Reading a nanobody interface on a DUF3892 domain-containing protein

The surface this nanobody covers on its target, a DUF3892 domain-containing protein, includes isoleucines and glutamates on several strands, a neighbouring helix and a short polar loop. All structures and binding effects described here are predicted by computation, not measured.

Target sequence: MEVENMTNRNGNKVPNQFIIIDDDENILFQSYNTIIAKIDGKNGKIFLDANYWDYSKTTGKYRNIFLNESKKETEKKIKSGEYELVDLN

Starting nanobody: EVQLVESGGGLVQPGGSLRLSCAASGFYFGLYDMSWVRQAPGKGLEWVSYINNNGGTTNYADSVKGRFTISRDNSKNTLYLQMNSLRAEDTASYYCARRVRYMSRPDVWGQGTLVTVSS

Modelled complex:
């Protein structure tokens, strides 16, 4: 398992926003103590936490950086089923 | 099993060209950023080039800029390094490395392929 603080678009480390590579090839975005998103590194499938994926402006900001897309793009992918809402916590 | 396997190294004269390949398997190649890193005999690691996951952004060390071109073909799970105008100082083992975007260090490395530039 590897953990680092997220790097923002200006190249600076951001406190309390974490990127995690777990032992099963998953890439996780954690905001404070809450897992927000998971990417399966073997197949690219993306999961968002059903309760917390859009919990706050801060969560949304760094989720957008992690997914490299806008909230509107994320909402479309949830509606289409490309992103799956699950309990990640 | 996650693997990176480099190929295409060999002996070449100064001014010559080589094309290195890095075959990726066991993971979703298009998710990851990639880099080439080299190690000259008896020296430390030197970063050579970087390419982001979709190929839209590339960067090069000043020592190779204008001579080397990094590319990737995500449909073939392959990373490339086109090396032109080779010089003796380019002699090194060349490694491809995988990086999770927004992390500082590569997490998976290949075994390397040796490039020798000598007359």
């Amino acid at each position: 398992m590897e953990v680092e603080n997220m790097t923002n678009r200006n190249g600076n480390k951001v406190p309390n926003q974490f990127i995690i590579i777990d032992d099963d090839e998953n890439i996780l975005f954690q905001s404070y103590n809450t897992i927000i998103a998971k990417i399966d590194g073997k197949n690219g499938k993306i999961f968002l936490d059903a309760n917390y994926w859009d919990y706050s402006k801060t969560t949304g900001k760094y989720r957008n950086i992690f997914l490299n897309e806008s909230k509107k793009e994320t909402e479309k992918k949830i509606k289409s089923g490309e992103y799956e809402l699950v309990d990640l916590n | 099993e996650v693997q990176l396997v480099e190929s295409g190294g060999g002996l070449v004269q100064p001014g010559g060209s080589l094309r290195l390949s890095c075959a990726a398997s066991g993971f979703y190649f298009g998710l990851y950023d990639m880099s080439w890193v080299r190690q000259a005999p008896g020296k430390g690691l030197e970063w050579v080039s970087y390419i982001n996951n979709n190929g839209g952004t590339t960067n090069y060390a000043d020592s190779v800029k204008g001579r080397f071109t990094i590319s990737r073909d995500n449909s073939k799970n392959t990373l490339y390094l086109q090396m032109n105008s080779l010089r003796a100082e380019d002699t090194a083992s060349y490694y491809c490395a995988r990086r999770v975007r927004y992390m500082s260090r590569p997490d998976v490395w290949g075994q390397g392929t040796l490039v020798t530039v000598s007359s």

Numbering runs sequentially along each chain, without an antibody scheme. Initially, the binder's CDR1 loop lies against target I27, I39 and the G41 to G44 stretch, while CDR3 reaches from target E25 across I19 and I21 to E4 and the helix bearing I65 and F66. Each design is built on and compared with the baseline, the best design so far.

What does R98K do to the binder's affinity for the target?

Result: It sharply lowers predicted affinity, and the baseline stays. R98, in CDR3, forms a salt bridge with target E25, but the lysine design cannot be placed reliably on the target. Lysine keeps the positive charge, so arginine's longer reach and broad hydrogen-bonding tip may be what matters.

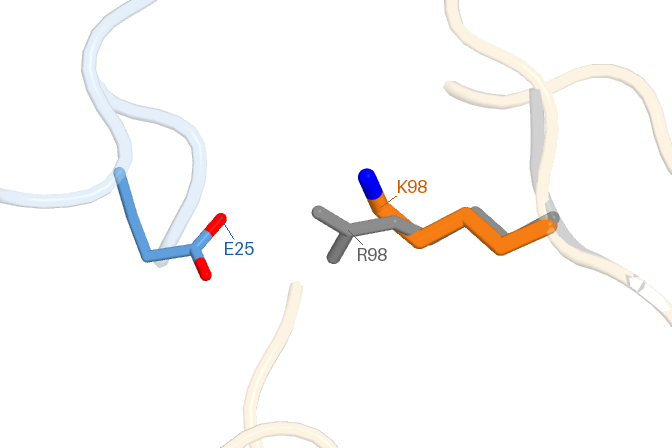
R98K is overlaid on the earlier design's pose near target E25, with the old side chain gray, the new one orange and target residues blue. Throughout, dashed lines are the polar contacts of just the one model drawn; the description keeps to bonds found in a majority of the models.

How do F27R, Y28T and Y102L together change binding?

Result: They boost predicted binding, and all three enter the baseline. In CDR1, position 27 only grazes the target loop before and after, while T28 keeps the tyrosine's contact with target N43 but loses those with G41 and G44. In CDR3, Y102 rests on target I65 and F66 and hydrogen bonds to the I65 backbone. L102 keeps that packing, adds M6 and I19, and hydrogen bonds through its backbone to target T7. Elsewhere, binder R101 takes over the bond to I65, and R98 loses its salt bridge. Leucine plausibly suits this hydrophobic patch, but no single change can be credited.

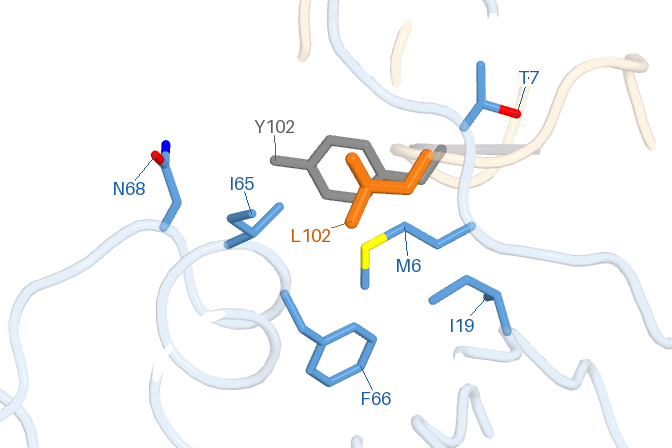
Y102L is shown among target M6, T7, I19, I65, F66 and N68.

Does D107N cost us anything in binding?

Result: No, predicted binding holds about level, and the baseline keeps D107. Aspartate and asparagine at this CDR3 position both lie against target I21, so removing the charge makes little apparent difference in this setting.

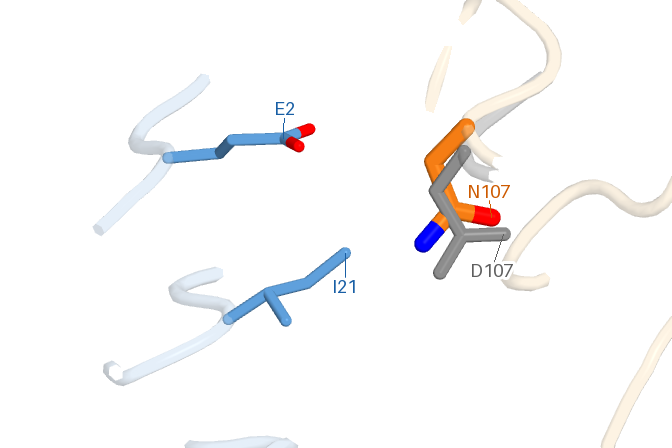
D107N is shown beside target E2 and I21.

Is the M103R design a poorer binder than the baseline?

Result: Yes, it is predicted to be poorer and is set aside. M103, in CDR3, packs against target E4, I19 and I21. Arginine keeps these contacts, adds salt bridges to E2 and E4, and hydrogen bonds to the E2 and I19 backbones, while binder T28 loses touch with N43. Stripping water from a charged group beside isoleucines may cost more than the new bonds repay.

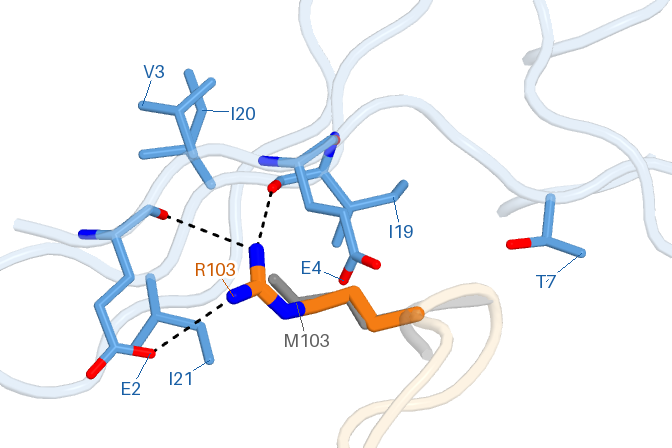
M103R is shown with target residues including E2, E4, I19 and I21.

What does L102I do to affinity?

Result: It greatly lowers predicted affinity, so leucine stays. L102 nestles among target M6, I19, I65 and F66, whereas the isoleucine design has no dependable bound structure. The two side chains are equal in size, but isoleucine branches next to the backbone, which may spoil the fit or the loop's shape.

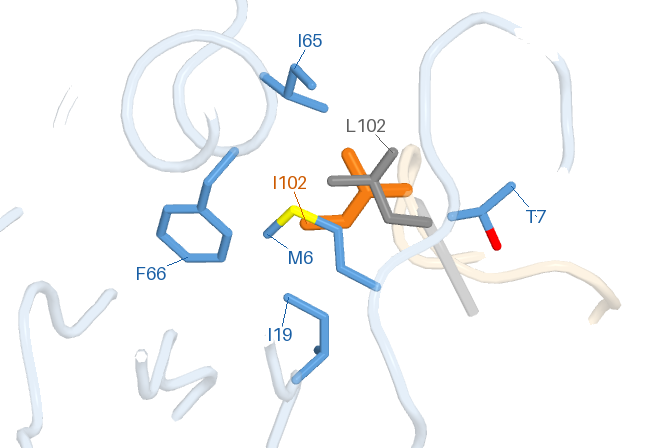
L102I is shown with target M6, T7, I19, I65 and F66.

How does V100W change binding?

Result: It boosts predicted binding and joins the baseline. V100, in CDR3, touches target I21 and I27. Tryptophan gives up I21 but spans I19, I27, I39 and F66, so its broad ring probably covers hydrophobic surface that valine cannot reach. Binder R98 regains its bridge to target E25, which framework residue V2 also engages, although Y32 leaves target I27 and L102 loses its bonds to T7.

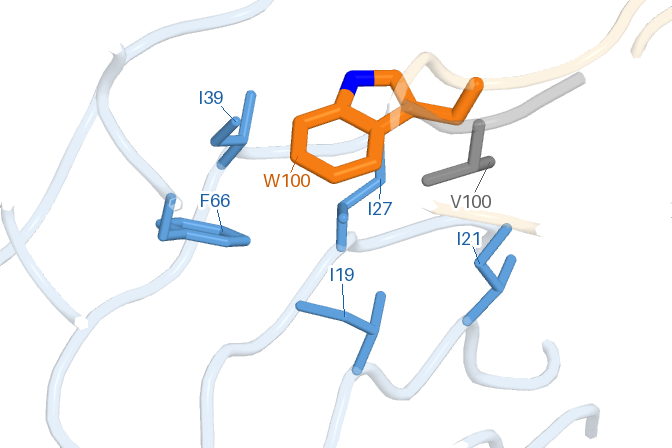
V100W is shown among target I19, I21, I27, I39 and F66.

Does R27F cost us anything in binding?

Result: No, it gains predicted binding, and the restored phenylalanine is carried forward. Arginine only brushes target K42 and N43, and phenylalanine is just as lightly engaged with E25, G41 and K42. Next door, binder T28 trades packing on N43 for hydrogen bonds to the backbones of target G41 and K42. The benefit may be indirect, through the shape of CDR1 or the removal of a positive charge near K42.

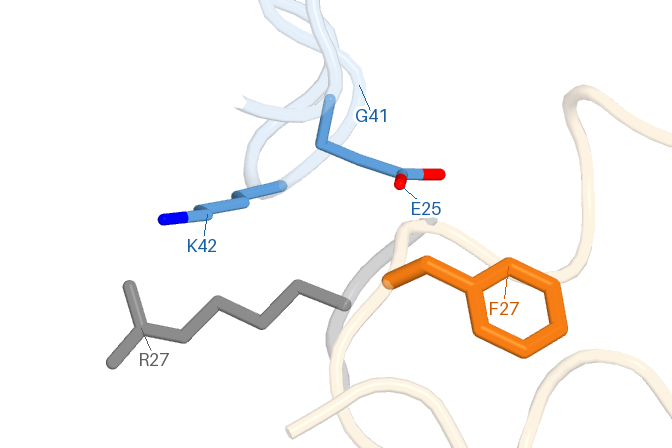
R27F is shown near target E25, G41 and K42, with the old binder overlaid on the new pose.

Is the W100L design a poorer binder than the baseline?

Result: Yes, it is predicted to be far poorer, and tryptophan stays. W100 lies across target I19, I27 and F66, while leucine leaves the complex without a trustworthy model. Hydrophobicity alone seems insufficient. Since the smaller valine supports a bound structure in earlier designs, shape and context probably matter along with size.

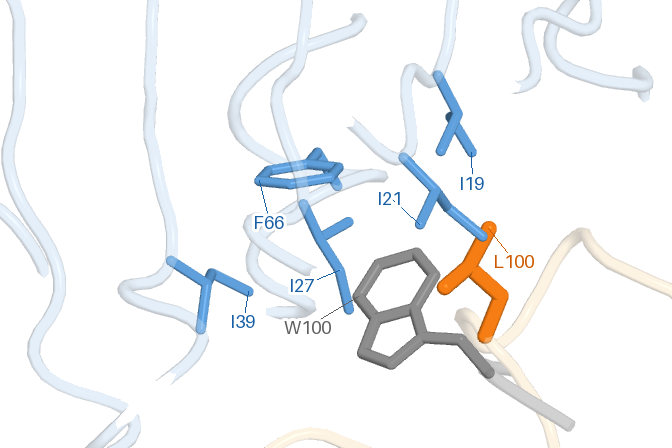
W100L is shown with target I19, I21, I27, I39 and F66.

What does D107K do to affinity?

Result: It lowers predicted affinity and is dropped. D107 scarcely reaches target I21, whereas lysine lies against E2 and forms a salt bridge with E4. Binder R98 also gains a bridge to E2, but in CDR1, T28 loses its bond to target N43 and L31 loses contact with G41. Exposed salt bridges often contribute little, and these may not offset the loosening of CDR1.

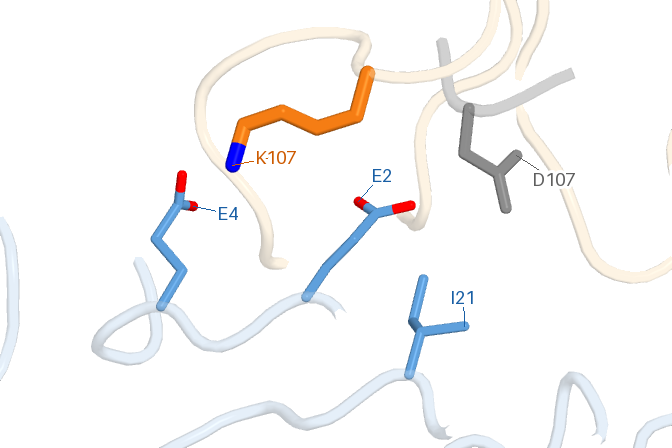
D107K is shown near target E2, E4 and I21.

How does L102F change binding?

Result: It severely erodes predicted binding, so the baseline stands. Leucine packs against target I19, I65 and F66, and no convincing bound arrangement emerges for phenylalanine. A rigid ring may fit poorly in this baseline, though the starting design accommodates tyrosine here, so bulk alone is not the explanation.

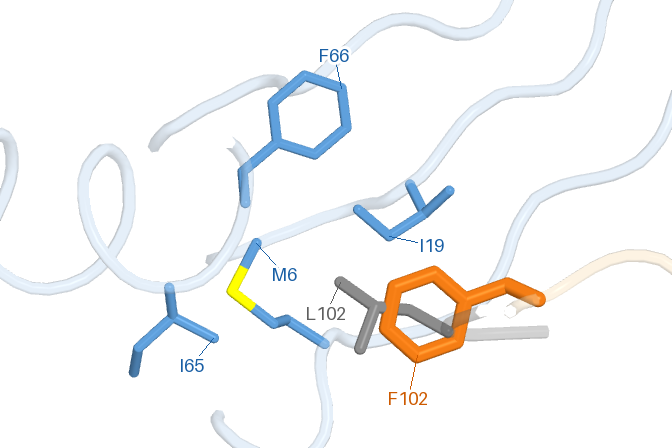
L102F is shown with target M6, I19, I65 and F66.

Does L102S cost us anything in binding?

Result: Yes, much predicted binding is lost, and leucine is retained. Serine's backbone hydrogen bonds to target T7, but the packing against I19, I65 and F66 disappears. Binder R101 also loses its bond to target I65, and L31 its contact with I39. A small polar side chain presumably leaves this hydrophobic patch unfilled.

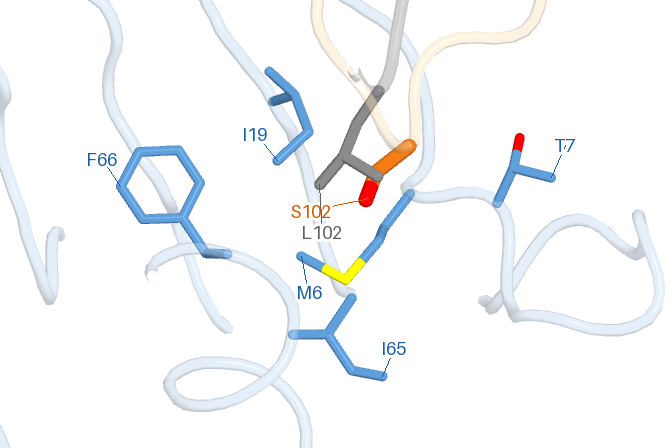
L102S is shown with target M6, T7, I19, I65 and F66.

Is the D107N design, made on the present baseline, a poorer binder?

Result: No, it is predicted to be better and becomes the baseline. Aspartate grazes target I21, asparagine grazes E2 and I21, and binder Y32 regains contact with target I27. Losing a negative charge near the target's glutamates may help, but these slight contacts do not explain why the same change is neutral before W100 and F27 are in place.

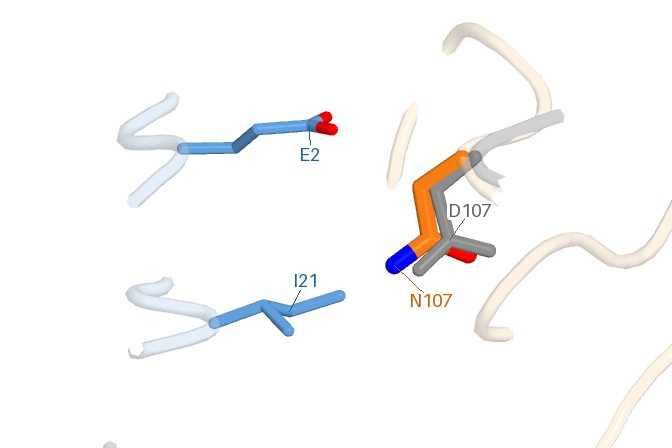
D107N is shown on this later baseline beside target E2 and I21.

What does L31S do to affinity?

Result: It steeply lowers predicted affinity and is not kept. L31, in CDR1, sits against target I39 and G41, and with serine the binder's placement becomes uncertain. Leucine likely anchors CDR1 to the edge of the hydrophobic surface, which serine is too short and polar to do.

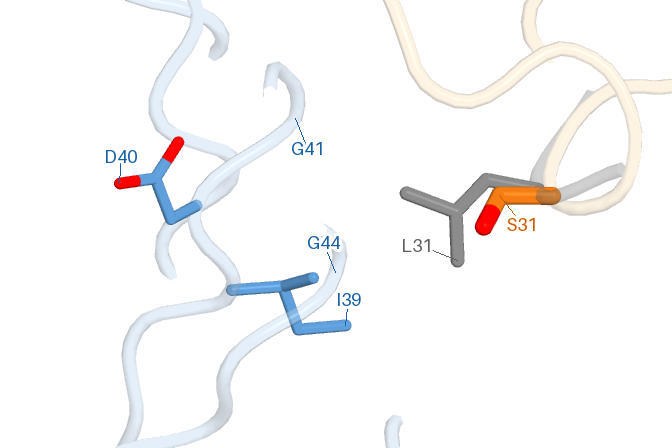
L31S is overlaid on the earlier design's pose near target I39, D40, G41 and G44.

How does G26N change binding?

Result: It leaves predicted binding about as is, and the baseline keeps glycine. G26, in CDR1, only skims target K42, and asparagine makes no lasting contact. Binder W100 picks up contacts with target I19 and F66 without a clear benefit. Position 26 appears peripheral to the interface.

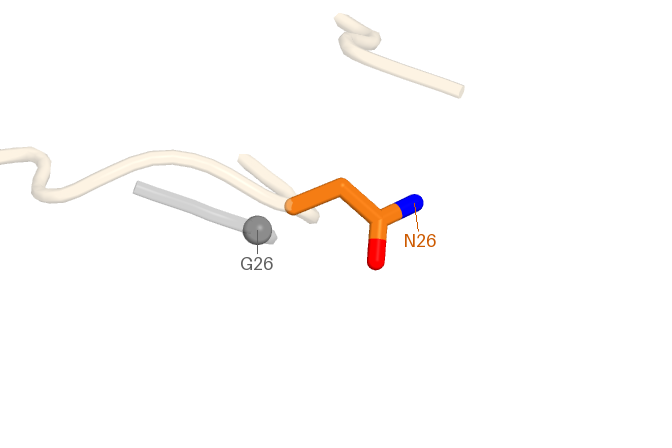
G26N is shown with no target residue near enough to be drawn.

Does W100N cost us anything in binding?

Result: Yes, the predicted loss is large, and tryptophan remains. In this baseline W100 packs against target I27 and I39, whereas asparagine hardly reaches I19 and I27. Binder L102 gains contacts with target M6 and T7, but CDR1 loses contacts with G41, N43 and G44. A short polar amide is probably a poor cover for these isoleucines.

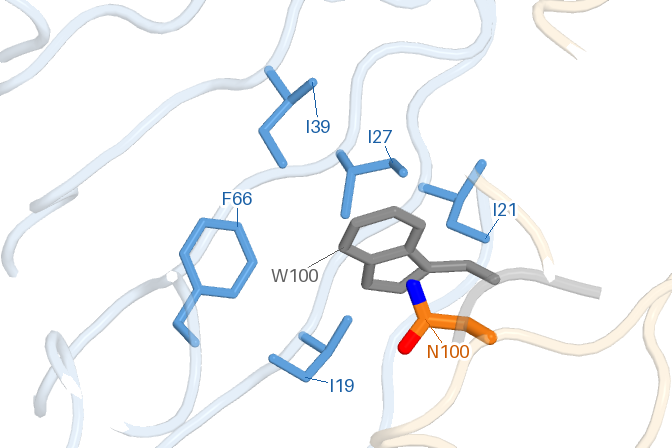
W100N is shown among target I19, I21, I27, I39 and F66.

Is the T28Y design a poorer binder than the baseline?

Result: No, it is predicted to bind better and is adopted. T28 hydrogen bonds to the backbones of target K42, N43 and G44. Tyrosine instead rests against N43 and G44, keeping the backbone-to-backbone bond with G41. Binder L31 gains contact with target I27, and W100 with I19 and F66, while L102 loses F66 and M103 loses E2. A ring laid over this loop may be worth more than hydrogen bonds that compete with water.

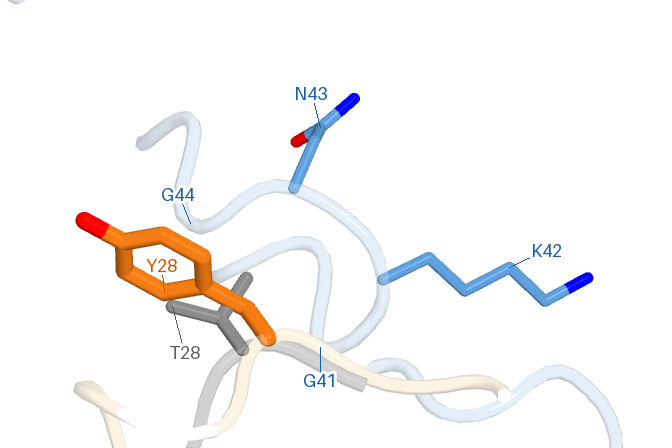
T28Y is shown against target G41, K42, N43 and G44.

That design is the best overall, with a confidently modelled interface and far better predicted binding than the start. With F27 and Y28 restored, it differs only by V100W, Y102L and D107N.

Final nanobody: EVQLVESGGGLVQPGGSLRLSCAASGFYFGLYDMSWVRQAPGKGLEWVSYINNNGGTTNYADSVKGRFTISRDNSKNTLYLQMNSLRAEDTASYYCARRWRLMSRPNVWGQGTLVTVSS

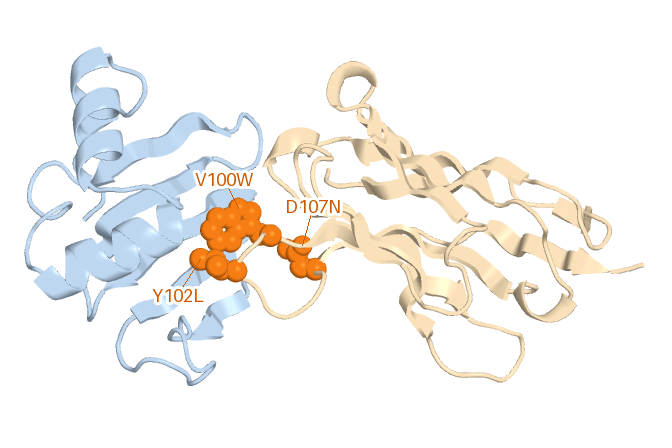
The final complex shows the target in pale blue, the binder in pale orange and side chains that differ from the start as orange spheres.

For this target, the predictions favor closely fitted hydrophobic side chains over I19, I21, I27, I39, I65 and F66. On the binder, that means a broad tryptophan at 100, leucine at 102, methionine at 103 and leucine at 31. Around this core, they favor arginine at 98 to pair with target E25, tyrosine at 28 against the target loop, phenylalanine at 27 and, depending on context, neutral asparagine at 107. They argue against small polar residues at 31, 100 and 102, against adding positive charge at 103 or 107 to reach the target's glutamates, and against assuming that lookalike swaps such as R98K or L102I are safe.